Side-chain changes in a minibinder for a Paenibacillus P/Homo B domain-containing protein

The starting design is a 77-residue minibinder that lays its third strand alongside a strand of its target, a P/Homo B domain-containing protein from Paenibacillus. Every structure here, and every gain, loss or lack of change, is estimated by computation rather than measured.

Target sequence: MNKKKLSAAILATAMLTLTSVASAAEVVKGNPNQQPSVSTTVSGATQEYVDIRTKVIDEAIFYPMDAILISNVTHTGSTAYKGEFTTAKGNGDQLNVWVNNKASTPVYVTISRDGTDIHSSYKLDGGAQKTFNFIQYVPEGGITGNWKVYVYNSDGSKYNLNINARQF

Starting binder: MNTINFDKINGLYTSDIDDPGTVKIVMFPTIRDLVEYIGRWLRENRFSREDFELVKEALRRFNGDPELLELFDSYYN

This is the structural model for those sequences.
């Protein structure tokens, strides 16, 4: 087991080296929508809860618990990608934005919520891909907001991207 | 390489956790919720005492409330 040292972060940033232990339970991208909605007050709870649980067990792969917000878009050409969508409280606590840079040169990803950059200028090297997982912890549950996904470059290279976004 | 940072954006306490393949961005209404999430995440991922201390120092610089630091420490074990 190779423990990686945490580099002392300059200023207010903690830098934590990856410990590979998590890989044993990782990668099984389960059903993120299976999380019980324990933090919400649910009206009509008993019947809806039982029905939802039963459906998930019997047809776990049928009805998407995920709200698809960007449906695996292919983006090519010379224009930066701009995607916009809204997350609704009832569609789950999490948002995944996946970006696959199939070009040979880097792009930069900025993701904004309600007009404010939440994650800015993430460099995504050519041939690399990344999932941006947003979690909004609130007592009532549900990640909300008007979102923008902006993927751009600094060198004018052509784009070759795949992008997906889902709430769950 | 994982990195962790702490910030407050639009009234929400945020932390970015960069992992090979996934960047996690968590947003909490209170600093206590953030501390509990990060402490639990470090424990569940079996980070060392040394790593815990580095994150604790970053938390201290971000918000040095002794009660929060003690709460954070309680997650190591």
């Amino acid at each position: 087991m190779n423990k990686k040292k945490l580099s002392a972060a300059i200023l207010a940033t903690a830098m934590l080296t990856l410990t590979s232990v998590a890989s044993a339970a990782e990668v099984v991208k389960g059903n993120p929508n299976q999380q019980p909605s324990v933090s919400t007050t649910v009206s009509g709870a008993t019947q809806e809860y039982v029905d939802i649980r039963t459906k998930v067990i019997d047809e776990a792969i049928f009805y998407p618990m995920d709200a698809i917000l960007i449906s695996n878009v292919t983006h090519t050409g010379s224009t930066a990608y701009k995607g916009e969508f809204t997350t609704a409280k009832g569609n789950g606590d999490q948002l995944n934005v996946w970006v696959n840079n199939k070009a040979s040169t880097p792009v930069y990803v900025t993701i904004s919520r309600d007009g404010t950059d939440i994650h800015s200028s993430y460099k995504l090297d050519g041939g690399a891909q990344k999932t941006f997982n947003f979690i909004q912890y609130v007592p009532e549950g549900g990640i909300t907001g008007n979102w923008k996904v902006y993927v751009y470059n600094s060198d004018g290279s052509k784009y070759n991207l795949n992008i997906n976004a889902r709430q769950f | 390489m994982n990195t962790i940072n702490f910030d407050k954006i639009n009234g929400l306490y945020t932390s970015d956790i960069d992992d090979p393949g996934t960047v996690k961005i968590v947003m909490f209404p209170t600093i206590r919720d953030l501390v509990e999430y990060i402490g639990r995440w470090l424990r569940e991922n079996r980070f060392s005492r040394e790593d815990f201390e580095l994150v604790k120092e970053a938390l201290r610089r971000f918000n040095g409330d002794p009660e929060l630091l003690e709460l954070f420490d309680s997650y190591y074990n």

Binder residues Gly21, Val23, Ile25 and Met27 form a ladder of backbone hydrogen bonds with target Thr131, Asn133, Ile135 and Tyr137. Nearby, binder Asp16 hydrogen-bonds to target His119, and binder Asp18 forms a salt bridge with target Lys130.

1. Q: What does Y37R do in the binder's first helix? A: It is expected to hurt. Tyr37 grazes target Ile135, whereas arginine grazes target Tyr137, and binder Asn10 stops resting against target Thr116. A charge may suit this largely nonpolar patch less well than a ring.

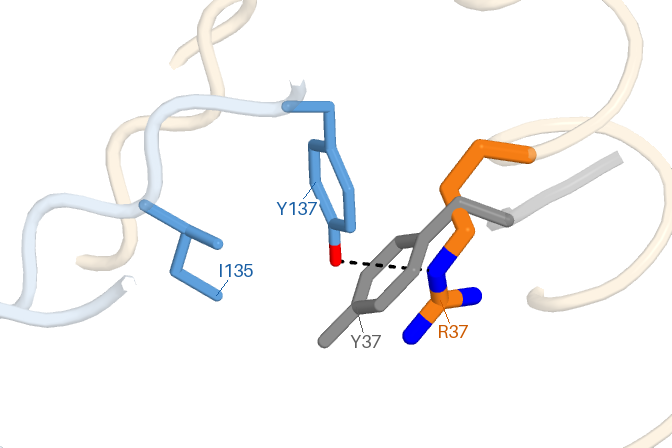
Y37R near target Ile135 and Tyr137, with the old side chain gray, the new one orange and target residues blue. Only one of the repeated predictions is pictured each time, with dashes for its possible hydrogen bonds; some don't hold up in repeat predictions, and the text doesn't count them.

2. Q: How does N2I/N10D, in the binder's loops, fare? A: The pair is computed to be favorable and becomes the parent sequence, on which further candidates are built and judged. Asn2 only brushes target Leu6, while Ile2 lies against target Leu18 and makes a backbone hydrogen bond with Leu16. Asp10 gives up asparagine's hydrogen bond to target Thr116, lightly touching that residue and Arg113. Either substitution could be responsible.

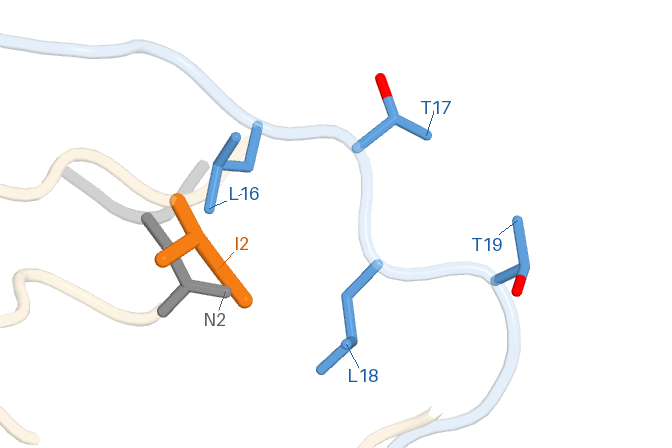
N2I with target Leu16, Thr17, Leu18 and Thr19.

3. Q: What follows from D18N in the second strand? A: The result is computed to be unfavorable. Neutral asparagine loses the salt bridge to target Lys130 and merely skims target Tyr122. The backbone bond between binder Gly21 and target Thr131 also goes, suggesting that the charge pair steadies this end of the ladder.

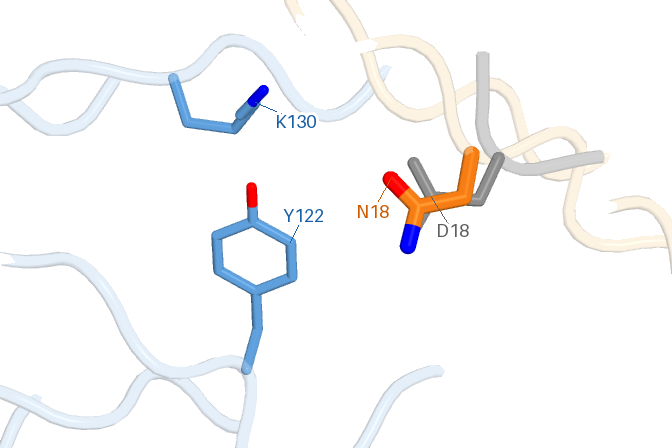
D18N with target Tyr122 and Lys130.

4. Q: How does N5L in the first strand compare? A: This candidate is expected to hurt. Asn5 has glancing contact with target Leu11, Ala12 and Thr13, and leucine finds no lasting partner. Such faint contacts explain little.

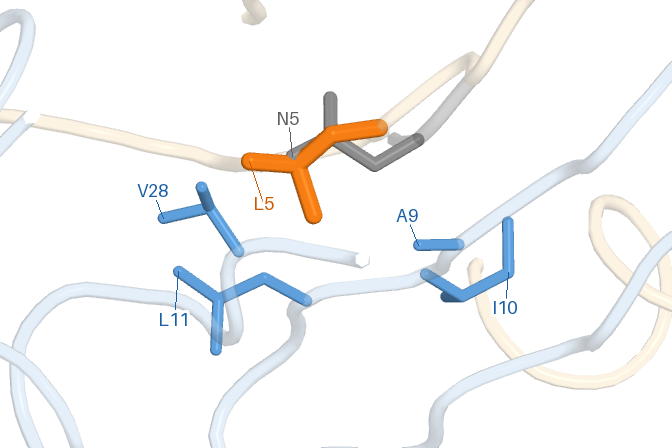
N5L with target Ala9, Ile10, Leu11 and Val28.

5. Q: What is the effect of D19M in the second strand? A: It is expected to help greatly, and it joins the parent sequence. Both residues hydrogen-bond to target Lys130 through the backbone, so direct contacts do not explain the gain. Exchanging a charge for a flexible nonpolar chain may let the binder settle differently.

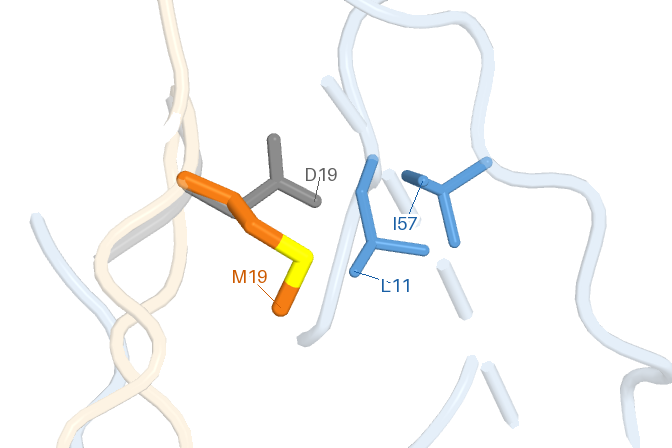
D19M with target Leu11 and Ile57.

6. Q: What happens when D10N restores the starting loop residue? A: The substitution is computed to be strongly unfavorable. In the current parent sequence, Asp10 forms a salt bridge with target Arg113. Asparagine only brushes target Arg113 and Asp114, and the binder sits in a different orientation. The negative charge probably helps to position it.

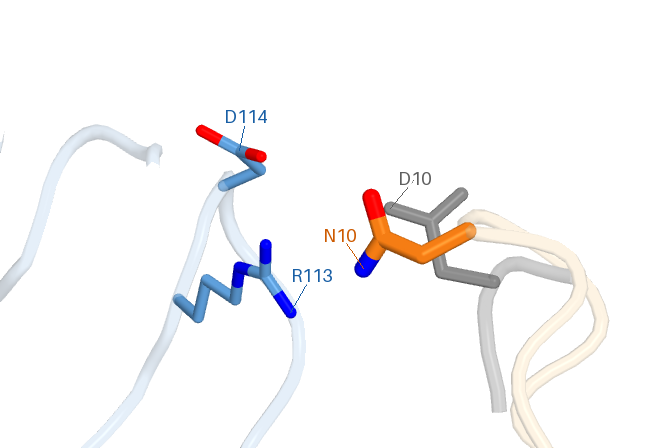
D10N with target Arg113 and Asp114.

7. Q: What about F6H in the first strand? A: It is expected to hurt badly. Neither residue has a stable target contact, yet binder Ile9 leaves target Ile118, and binder Val26 and Tyr37 leave target Tyr137, although binder Pro20 and Pro29 gain contacts. Phe6 may support the binder's own fold.

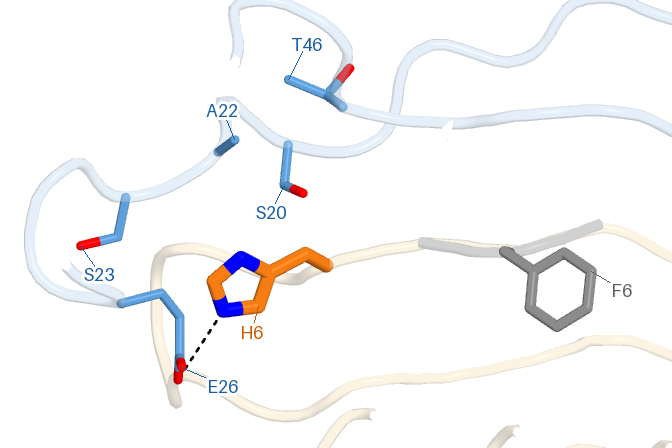
F6H with target Ser20, Ala22, Ser23, Glu26 and Thr46.

8. Q: How does M27F fare in the pairing strand? A: It is computed to be about neutral, so Met27 stays. Methionine rests against target Gln136; phenylalanine keeps the backbone ladder and reaches target Ile118, Phe134, Ile143 and Trp147. Meanwhile binder Asp10 trades its salt bridge for a hydrogen bond to target Thr116, and binder Val26 leaves target Tyr137. Gains and losses may cancel.

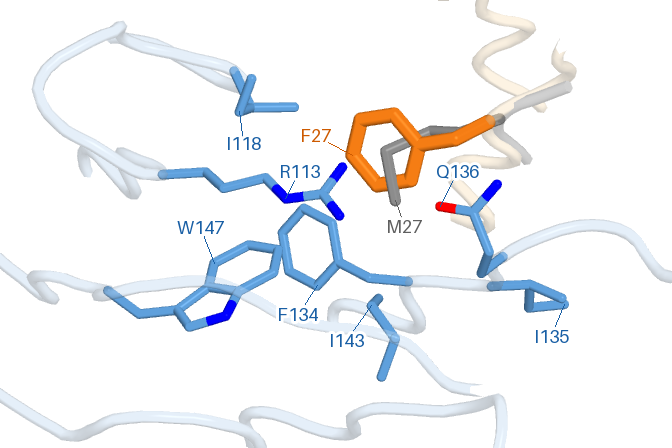
M27F with target residues including Ile118, Phe134, Gln136, Ile143 and Trp147.

9. Q: What does E50N/D51E do in the second helix? A: Little change is expected, and the pair is not kept. Neither position holds on to the target in the parent sequence or the candidate, which probably accounts for the indifference.

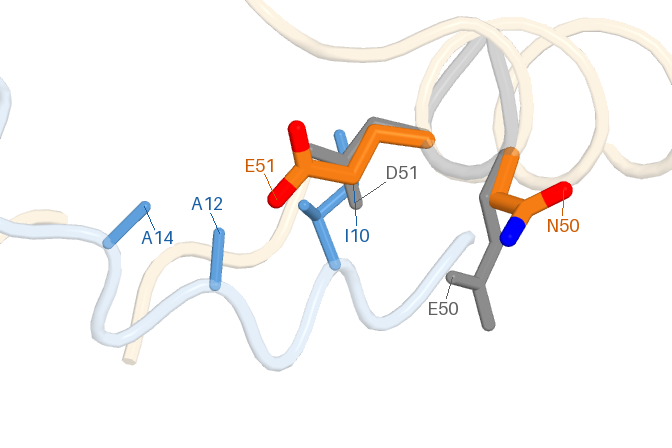
E50N/D51E with target Ile10, Ala12 and Ala14.

10. Q: What comes of P20D/V23D, in a loop and the pairing strand? A: Together they are computed to be unfavorable. Position 20 grazes target Lys130 either way. Val23 nestles against target Lys130 and Phe132; aspartate keeps the backbone bonds and Phe132 but exchanges Lys130 for a hydrogen bond to target His119. Binder Asp10 also loses its salt bridge. Partly burying a charge could be costly, though neither substitution is tested alone.

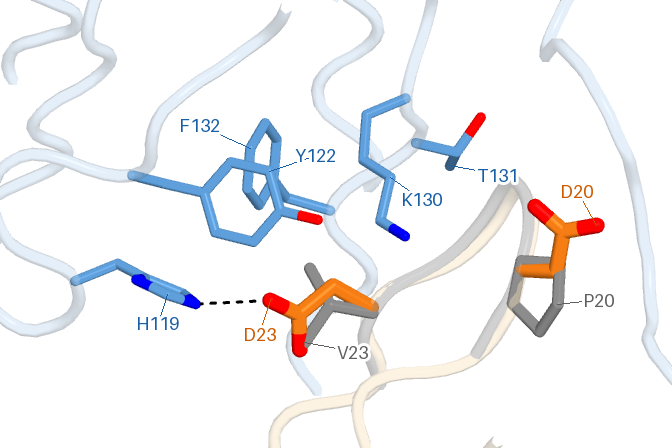
P20D/V23D with target His119, Tyr122, Lys130, Thr131 and Phe132.

11. Q: How does V23Q compare? A: It is expected to hurt severely. Glutamine retains valine's backbone bonds, hydrogen-bonds to target His119 and contacts Tyr122 and Phe132, but it leaves Lys130 and the binder adopts a different placement. A longer, polar chain may fit poorly here despite its new partners.

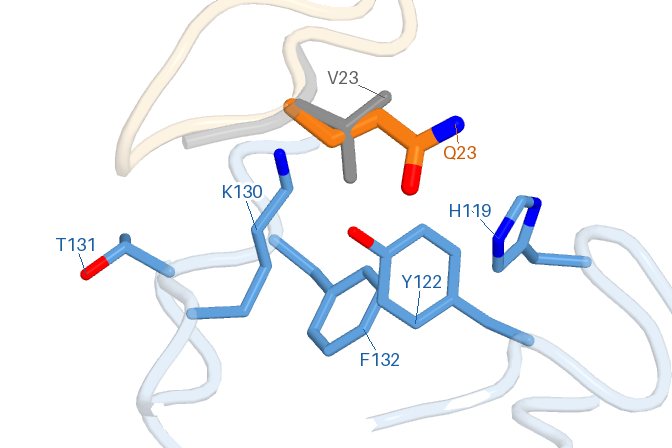
V23Q with target His119, Tyr122, Lys130, Thr131 and Phe132.

12. Q: What does F28A do in the pairing strand? A: It is computed to be favorable and enters the parent sequence. Phe28 leans on target Tyr137, which alanine scarcely reaches. Binder Ile2 and Pro20 now meet target Arg53, while binder Asp10 swaps its salt bridge for contact with target Thr116, so that bridge appears dispensable. Removing the ring may give the binder room to reseat.

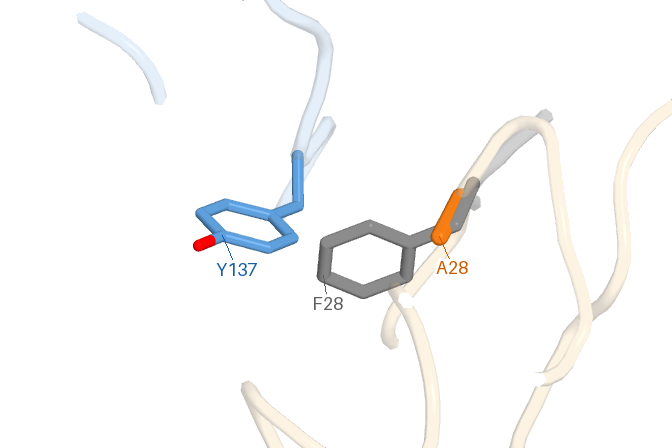
F28A with target Tyr137.

13. Q: What is the effect of V23Y? A: Tyrosine is expected to hurt. Like valine, it makes the backbone bonds and contacts target Tyr122 and Phe132, but it lies against His119 in place of Lys130. Binder Asp16 loses its hydrogen bond to that histidine, perhaps through crowding by the ring.

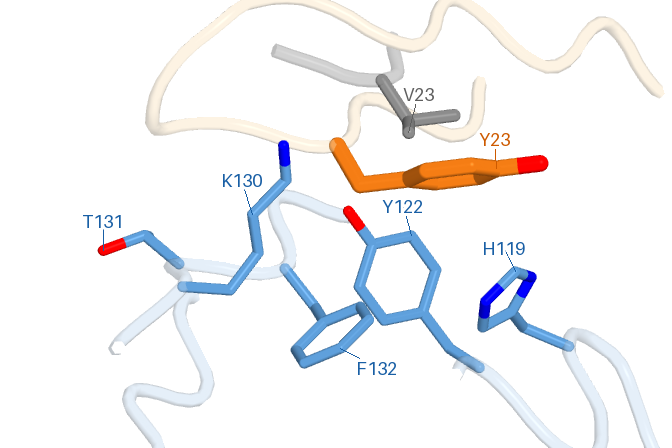
V23Y with target His119, Tyr122, Lys130, Thr131 and Phe132.

14. Q: How does the charge reversal E44K fare in the first helix? A: It is computed to make little difference, and Glu44 remains. Neither side chain engages the target steadily. Binder Pro20 slips off target Arg53, and binder Trp41 and Phe47 off target Ile52, without evident cost.

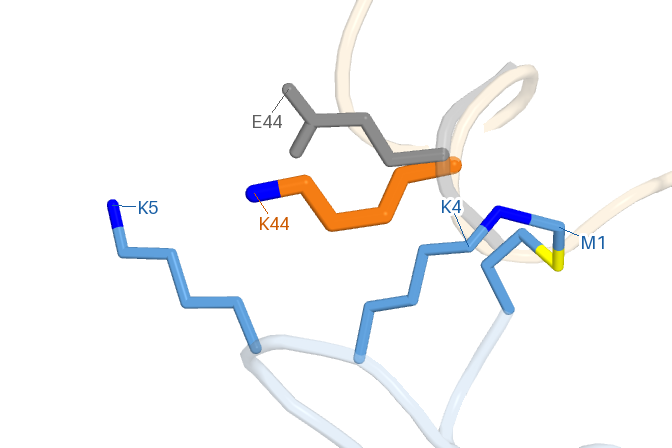
E44K with target Met1, Lys4 and Lys5.

15. Q: What follows from R46M in a binder loop? A: A roughly neutral effect is expected, so Arg46 stays. Both side chains rest against target Tyr49, suggesting that this contact does not depend on charge.

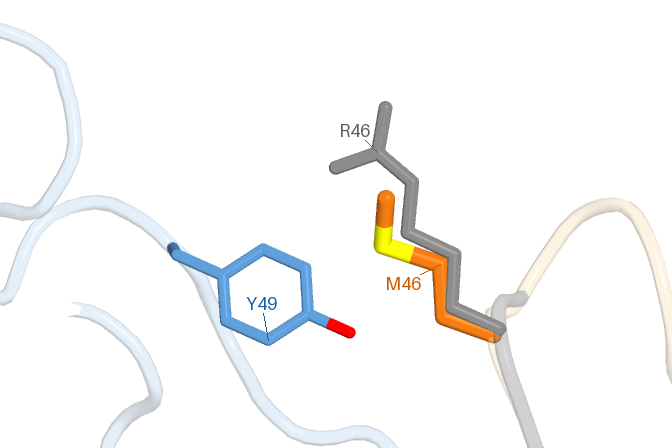
R46M with target Tyr49.

The best design overall is candidate 12, which carries N2I/N10D/D19M/F28A and is computed to be far more favorable than the start.

Final binder: MITINFDKIDGLYTSDIDMPGTVKIVMAPTIRDLVEYIGRWLRENRFSREDFELVKEALRRFNGDPELLELFDSYYN

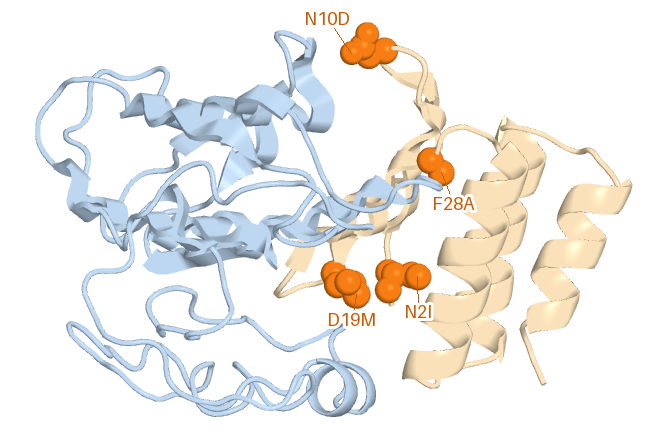
The final complex, with the target pale blue, the binder pale orange and side chains that differ from the start as orange spheres.

The predictions favor a binder whose residues 21 to 27 pair, backbone to backbone, with the target strand from Thr131 to Tyr137. Binder position 23 does best with compact, nonpolar valine against target Tyr122, Lys130 and Phe132. Position 27 accepts methionine or phenylalanine beside target Ile143 and Trp147, while position 28 prefers small alanine to phenylalanine.

Around that strand, they favor aspartate at binder position 18, facing target Lys130, and at 10, near target Arg113 and Thr116. Methionine is preferred at 19, where in the final model it lies against target Ile52 and Arg53. Binder Ile2 also meets Arg53, though its separate contribution is unknown. Binder positions 44, 46, 50 and 51 tolerate the substitutions tried.

The predictions argue against neutralizing binder Asp10 or Asp18, placing polar or bulky residues at 23, and making N5L, F6H or Y37R. Added contacts alone do not ensure better predicted binding, since a substitution can change how the whole binder sits.